Side-chain substitutions in a minibinder against an acyl dehydratase

A phenylalanine, set beside a proline in a surface loop, marked the site studied on the acyl dehydratase of Bradyrhizobium yuanmingense. A helical minibinder of 64 residues was varied against this site, each variant being made from the best design so far, the current lead. Nothing was assayed: all structures and effects on binding were computed.

Target sequence: MAGYIDLKDYAARKGQAVGTSRWFEIDQKRINEFAEVTEDRQFIHVDPEEAAKTPFRGTIAHGFLTLSMLLPMAVDALPGINGRIMSVNYGFDKIRFVTPVPSGSKIRAHFKLVDVTPRSPMEFLTRSEVSVEIQGIEKPALIAEWLGIAHFAEPMEI

Starting binder sequence: DDFAEEMAEYFLEQAEESDASEEHKERLEELAEELREAYENGDDEAEDEAFWAAWEFYYEYITR

Predicted complex (target, then binder):
């Protein structure tokens, strides 16, 4: 768990690991609820009997469920930024779904800061490399390059 | 890990057993072989791409 850090000190960690989240469990209940809200009820997610007949040997999480967990994992893993008044989930330069997440698995995210660049005196683009680990499995669930915009009430220096 | 080989074999078996059109069965077989080839070449990125392409095709055209 990280505390608060000044923007310039965070930016100075360019190229470094900046946080790892706690483990989050992806159980069948969460998968079923995600299937309902997204209307993606493919048998591999919600039908344990049929899923057991595949090489997965059971149900798996939606790739987008795993992606949606990035926000709570980041909130847990990363320091707050002193003076930041708003953070915008701006987008991604890259997302690749690598390994399906079996129902009941635990996942956590590893964050590496690529850089922090100004868009204006009060707006800074953060770019982070993200790897989502599945407990007990060597290959990640997904990898991504995640873009955020940090807003400040006054000009900042990095 | 043998998961890519298992999935390729699974797709080939599913194509053989399927009532889908010959066009769709042949396409799934092609995608399964592409997955196997990517795995054998050690190209992790190609393997990931081949796996998801095969799965999405299988779900859309073979299981429905």
């Amino acid at each position: 768990m990280a505390g608060y850090i000044d923007l310039k000190d965070y930016a100075a960690r360019k190229g470094q690991a900046v946080g790892t989240s706690r483990w989050f469990e992806i159980d069948q209940k969460r998968i079923n609820e995600f299937a309902e809200v997204t209307e993606d009820r493919q048998f591999i997610h919600v039908d344990p009997e049929e899923a057991a007949k595949t090489p997965f040997r059971g149900t798996i999480a939606h790739g987008f469920l795993t992606l949606s967990m990035l926000l709570p994992m980041a909130v847990d893993a990363l320091p707050g930024i002193n003076g930041r008044i708003m953070s915008v989930n701006y987008g991604f330069d890259k997302i690749r779904f690598v390994t399906p997440v079996p129902s009941g698995s635990k996942i956590r995210a590893h964050f590496k800061l690529v850089d922090v660049t100004p868009r204006s005196p009060m707006e800074f683009l953060t770019r982070s490399e993200v790897s989502v680990e599945i407990q007990g499995i060597e290959k990640p669930a997904l990898i991504a390059e995640w873009l955020g915009i940090a807003h400040f009430a006054e000009p900042m220096e990095i | 890990d043998d998961f890519a080989e298992e999935m390729a074999e699974y797709f080939l078996e599913q194509a053989e057993e399927s009532d889908a059109s010959e066009e769709h069965k042949e396409r799934l077989e092609e995608l399964a072989e592409e997955l196997r080839e990517a795995y054998e070449n050690g190209d992790d990125e190609a393997e990931d791409e081949a796996f998801w392409a095969a799965w999405e095709f299988y779900y859309e055209y073979i299981t429905r």

In the starting model, F3, E6, M7 and Y10 of the binder's first helix lay along the target loop from T54 to R57. The third helix spanned two further target segments, Q42 to I44 and R96 to P100, and also reached F56 and K139.

E6K and F51N, when placed in the starting design, shifted predicted binding unfavorably. Binder E6 had touched target P55 and paired with R57, while F51, in the third helix, had rested against target F56 and P100. The variant could not be placed reliably, so charge repulsion and lost nonpolar contact both remained possible causes.

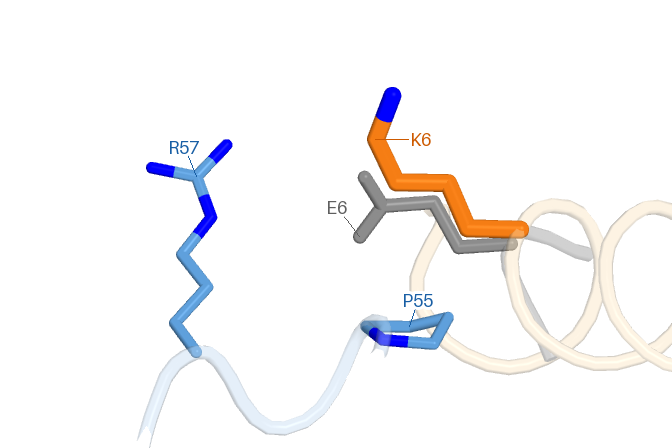
E6K beside target P55 and R57, with the old side chain gray, the new one orange and target residues blue. In every panel, a dashed line is a polar contact in that particular model; the text goes by what most predictions agree on, which may be fewer bonds.

Y10W with W55D seemed to diminish predicted affinity greatly. Binder Y10 had covered target T54 and P55, and W55, in the third helix, had hydrogen-bonded to target Q42 while lying against F43, I44 and F56. Aspartate would probably suit that hydrophobic patch poorly, but the new binding geometry was uncertain and neither substitution was tested alone.

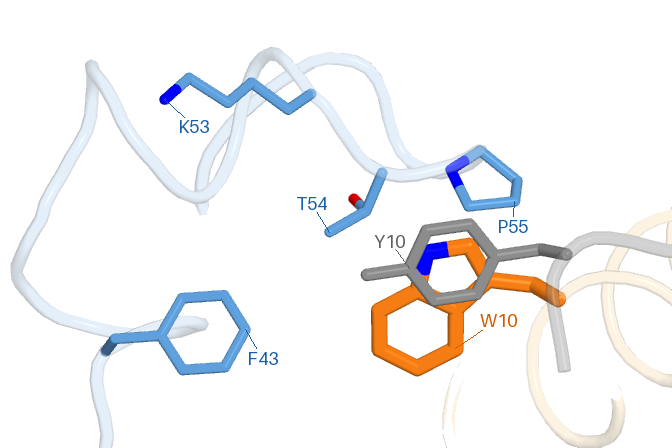
Y10W with target F43, K53, T54 and P55.

Introducing E6R, E47F and Y59F into the binder decreased its computed affinity. In the third helix, E47 had made no lasting contact and Y59 had leaned on target Q42. Arginine at position 6 may have repelled target R57, the former partner of E6, although no dependable arrangement emerged to confirm this.

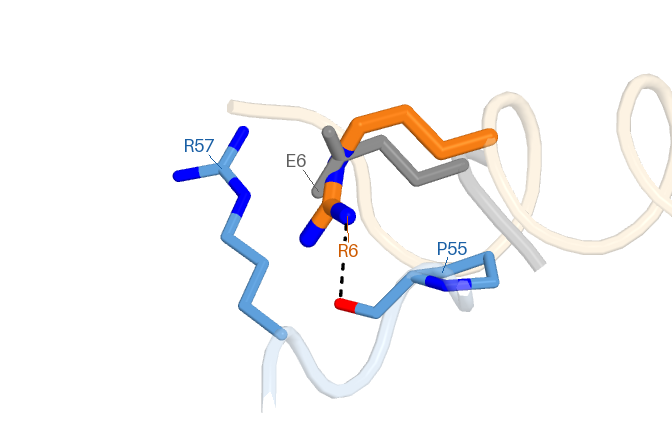
E6R with target P55 and R57.

F3V and Y10N together shifted modelled binding very unfavorably. Both removed aromatic rings from the first helix, where F3 had met target P55 and F56, and Y10 had met T54 and P55. The smaller side chains presumably left that loop poorly covered, though the variant's placement was unresolved.

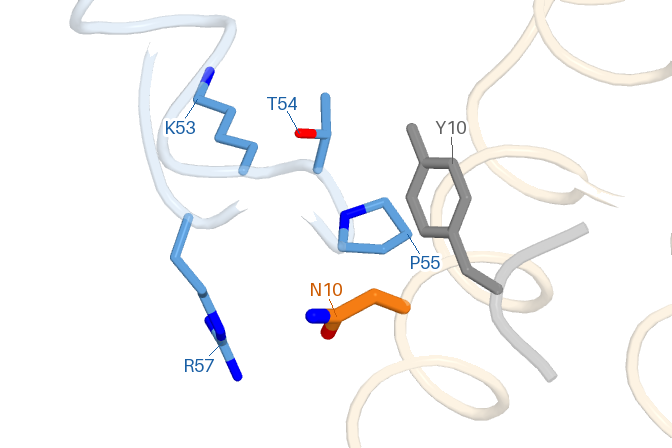
Y10N with target K53, T54, P55 and R57.

M7V seemed to diminish predicted affinity, and the starting design remained the current lead. Both side chains touched target P55 from the first helix, so the contacts did not explain the loss. Valine is shorter and less suited to helices than methionine, and either property may have mattered.

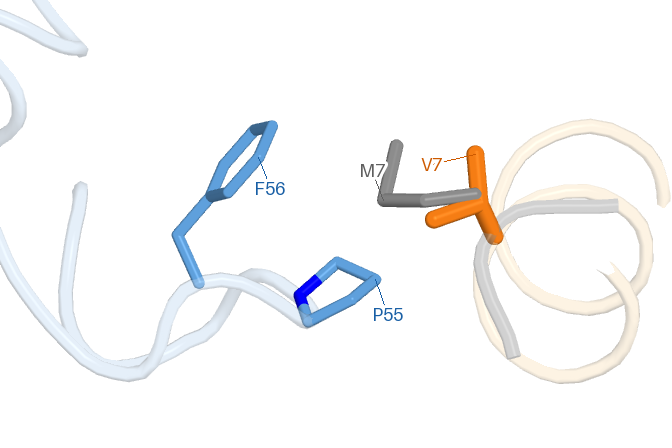
M7V with target P55 and F56.

Introducing F3L greatly increased predicted affinity, and this variant became the current lead. Leucine kept the contacts with target P55 and F56 and added P100. Binder W52 gained contact with target F56 and I60, and Y59 with target F43. In exchange, W52 lost its hydrogen bond to the target F97 backbone, and binder E45 and D48 lost their salt bridges to target R96 and K139, respectively. Leucine probably let the nonpolar face settle more snugly, outweighing these polar losses.

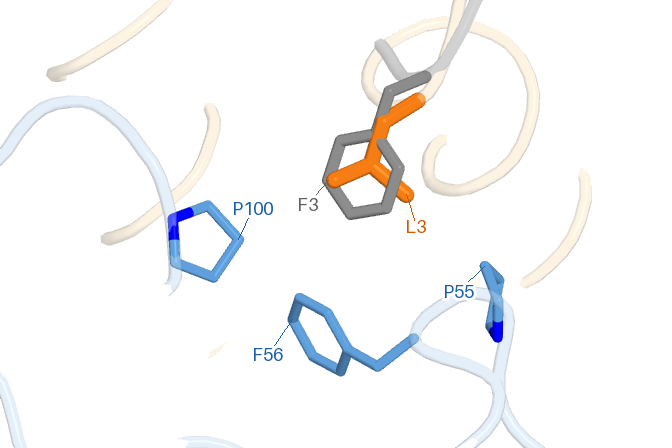
F3L with target P55, F56 and P100.

D48P and T63R, when placed in the current lead, shifted computed binding favorably and were carried forward. In the third helix, proline preserved the contact of D48 with target V98 but gave up a salt bridge it had by then formed with R96. In the binder's terminal loop, T63 had only grazed target F43, whereas arginine lay against it and paired with E50. Binder D44 also gained a salt bridge to target K139, and W52 a hydrogen bond to the target V98 backbone. The contributions of the two substitutions could not be separated.

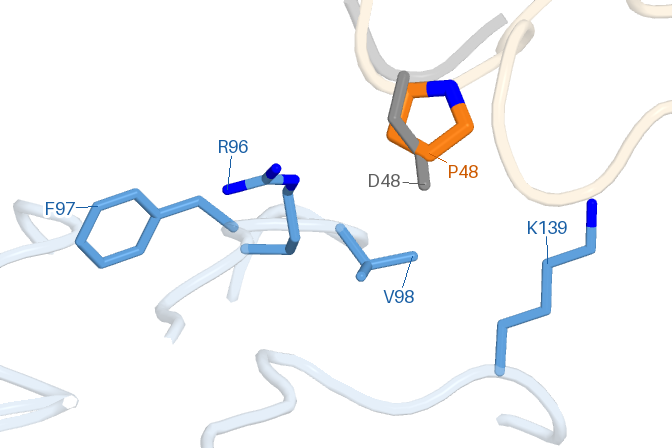
D48P with target R96, F97, V98 and K139.

L3F, Y10E and E47A seemed to diminish predicted affinity sharply. The binder moved, and its residue 3 left target P55, F56 and P100 for T99 and I137. Binder E10 kept target P55, lost T54 and paired with R57, while A47 touched target K139 without the salt bridge that E47 made in the current lead. Binder E6 lost its pairing with R57, and W52 lost target I60 and the V98 hydrogen bond. New contacts from binder F11 and Q14 apparently did not compensate.

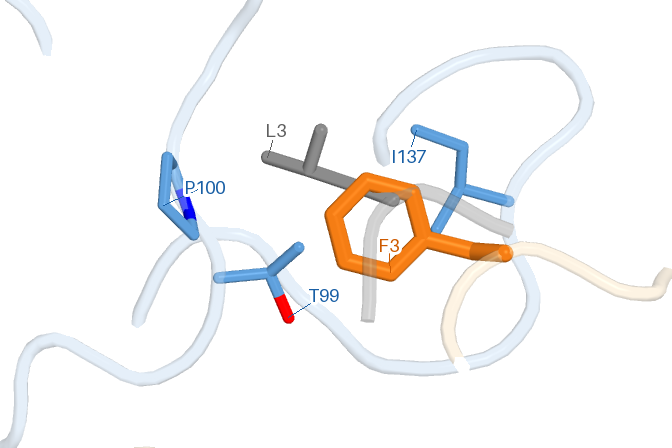
L3F with target T99, P100 and I137, the old binder laid onto the new pose.

Introducing L3V and P48L greatly decreased modelled affinity. Binder L48 met target V98 as proline had, but V3 held none of leucine's contacts with target P55, F56 and P100. Binder W52 also parted from target F56 and I60, and E47 lost its salt bridge to target K139. Valine was probably too short, although a cost from P48L could not be excluded.

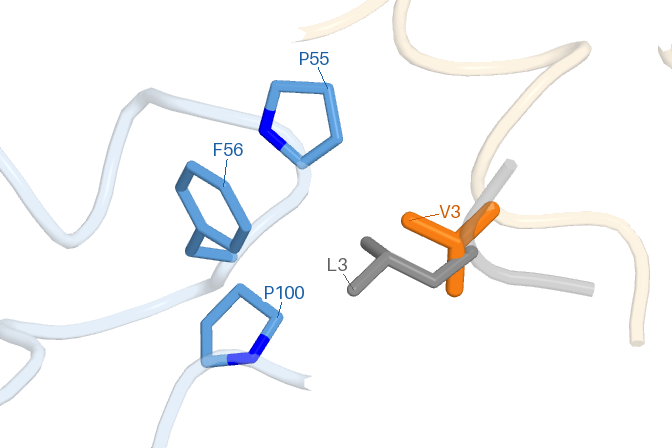
L3V with target P55, F56 and P100.

D2S, Y39H and A54G shifted predicted binding favorably, and all were retained in the current lead. They lay in the binder's opening loop, second helix and third helix, respectively, and none engaged the target steadily before or after. Elsewhere, binder F51 gained target P100 and W55 gained T54, while L3 lost F56, W55 lost its packing against Q42, and R63 lost its salt bridge to E50. The benefit was presumably indirect, and the contacts offered no clear explanation.

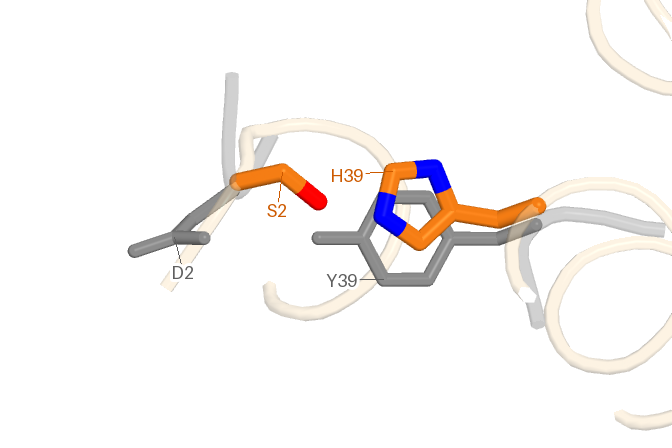
D2S and Y39H, with no target residue near enough to be drawn.

F51L with Y59F seemed to leave predicted affinity intact, and the pair was not adopted. Binder F51 had rested on target F56 and P100, whereas leucine only brushed V98 and P100, and binder L3 regained F56. F59 kept tyrosine's contacts with target Q42 and F43, suggesting that the hydroxyl was dispensable.

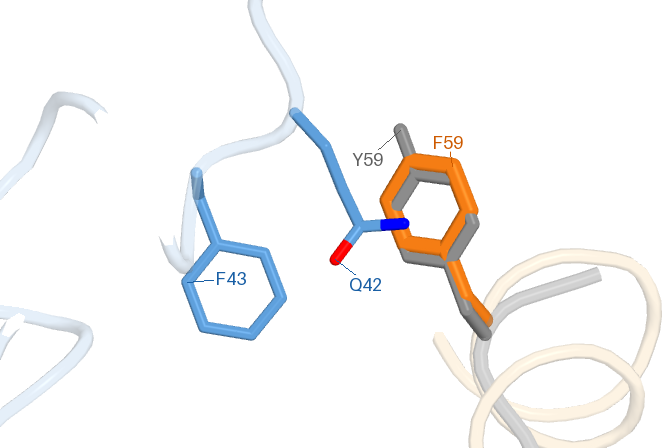
Y59F with target Q42 and F43.

Introducing E6K alone left computed affinity essentially unchanged, and E6 was kept. The salt bridge to target R57 gave way to a glancing contact with P55, so that pairing apparently contributed little here. This pointed toward F51N as the cause of the first variant's loss, although the surrounding sequence had since changed.

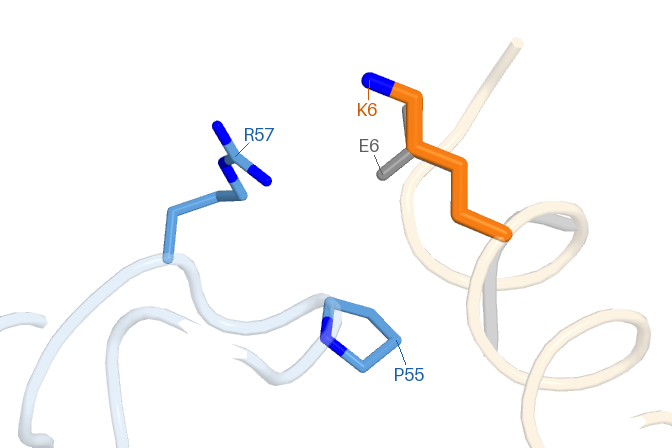
E6K with target P55 and R57.

F51L, when placed alone in the current lead, left predicted binding about where it was and was not retained. Contact with target F56 and P100 again dwindled to a light touch on V98 and P100. Binder L3 again reached F56, which may have offset the loss of the ring.

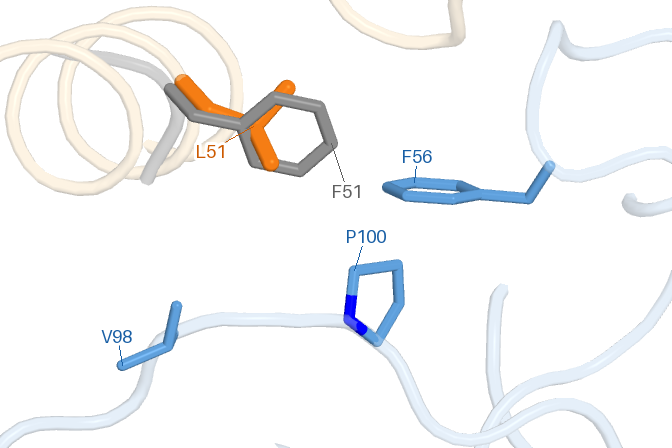
F51L with target F56, V98 and P100.

L3N, E6R and P48Q seemed to diminish modelled affinity severely. Binder N3 lost leucine's hold on target P55 and P100. R6 hydrogen-bonded to the target P55 backbone but brought a positive charge near R57 in place of the salt bridge, and Q48 still met target V98. Binder F51 lost P100, while R63 regained target E50. A polar residue at the nonpolar position 3 was a plausible cause, though it was not isolated.

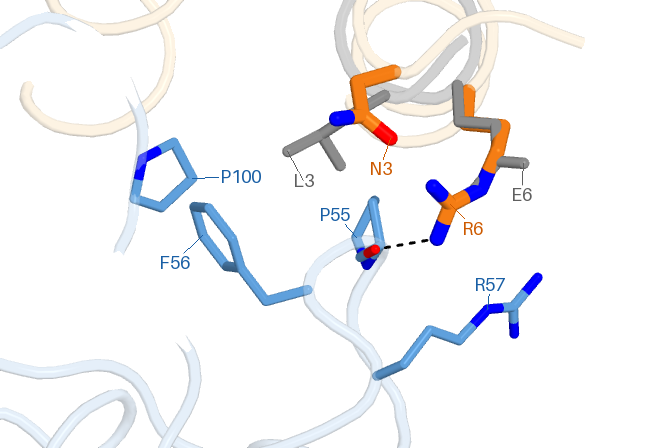
E6R and L3N with target P55, F56, R57 and P100.

Introducing Y59W left predicted affinity about the same, so tyrosine stayed. The larger ring lay against the same target residues, Q42 and F43. Binder R63 recovered its salt bridge to target E50, and W55 lost target T54. Position 59 thus appeared to accept aromatic rings of different sizes.

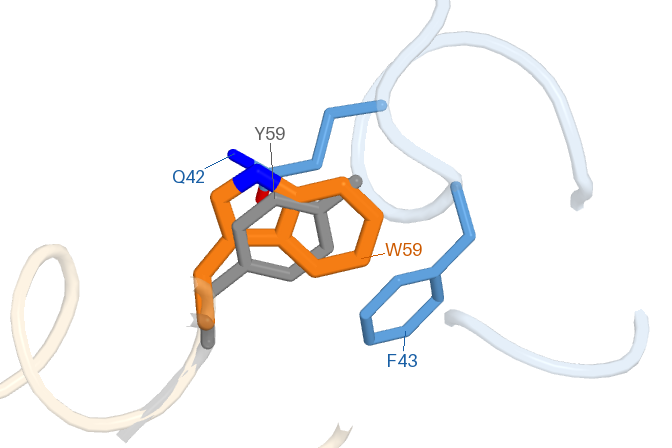
Y59W with target Q42 and F43.

M7F, W52L and Y59Q, when placed in the current lead, shifted computed binding very unfavorably. Binder F7 retained methionine's contacts with target P55 and F56, and Q59 exchanged ring packing against target Q42 and F43 for a hydrogen bond to Q42. L52 lost everything tryptophan had supplied: contact with target F56, I60 and P100, and the V98 backbone hydrogen bond. Binder L3, E47 and P48 also lost target P100, K139 and V98, respectively, despite gains elsewhere at F43, P55 and F56. The contacts implicated W52L most, without proving it responsible.

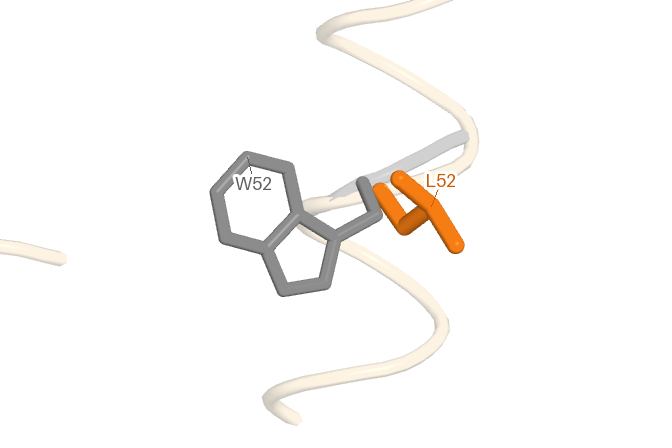
W52L, the old binder laid onto the new pose, with no target residue near enough to be drawn.

The best design overall carried D2S, F3L, Y39H, D48P, A54G and T63R. Its interface was modelled with confidence, and it was predicted to bind far better than the starting design.

Final binder sequence: DSLAEEMAEYFLEQAEESDASEEHKERLEELAEELREAHENGDDEAEPEAFWAGWEFYYEYIRR

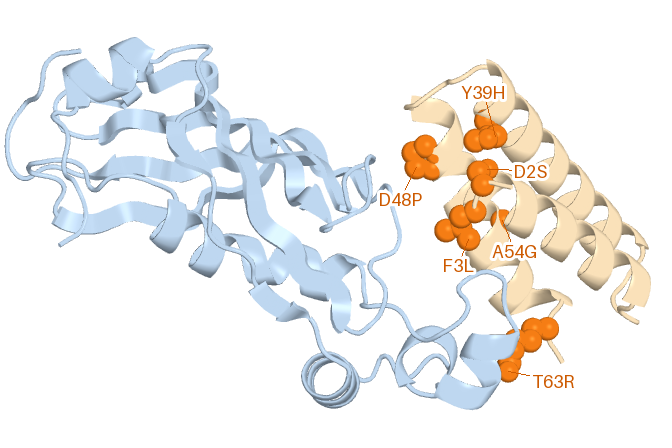
The final complex, with the target pale blue, the binder pale orange and side chains that differ from the start as orange spheres.

Taken together, the predictions favored a nonpolar binder face fitted around target P55, F56 and P100. In the first helix, they preferred leucine at position 3, the only gain traced to a single substitution, with methionine rather than valine at 7 and tyrosine at 10. In the third helix, they favored keeping W52 against target F56, I60, P100 and the V98 backbone, and W55 against target Q42, F43, I44 and F56, although positions 10, 52 and 55 were changed only alongside others. Proline at 48, beside target V98, and arginine at 63, beside target F43, were favored as a pair.

The models were more permissive elsewhere on the binder, accepting phenylalanine or leucine at 51, tyrosine, phenylalanine or tryptophan at 59, and, in the final background, glutamate or lysine at 6. They disfavored variants with a short, polar or aromatic side chain at 3, a replacement for Y10 or either interface tryptophan, asparagine at 51 or arginine at 6. Salt bridges came and went as predicted binding improved, which suggested that close hydrophobic fit mattered more to this target than any particular charge pair.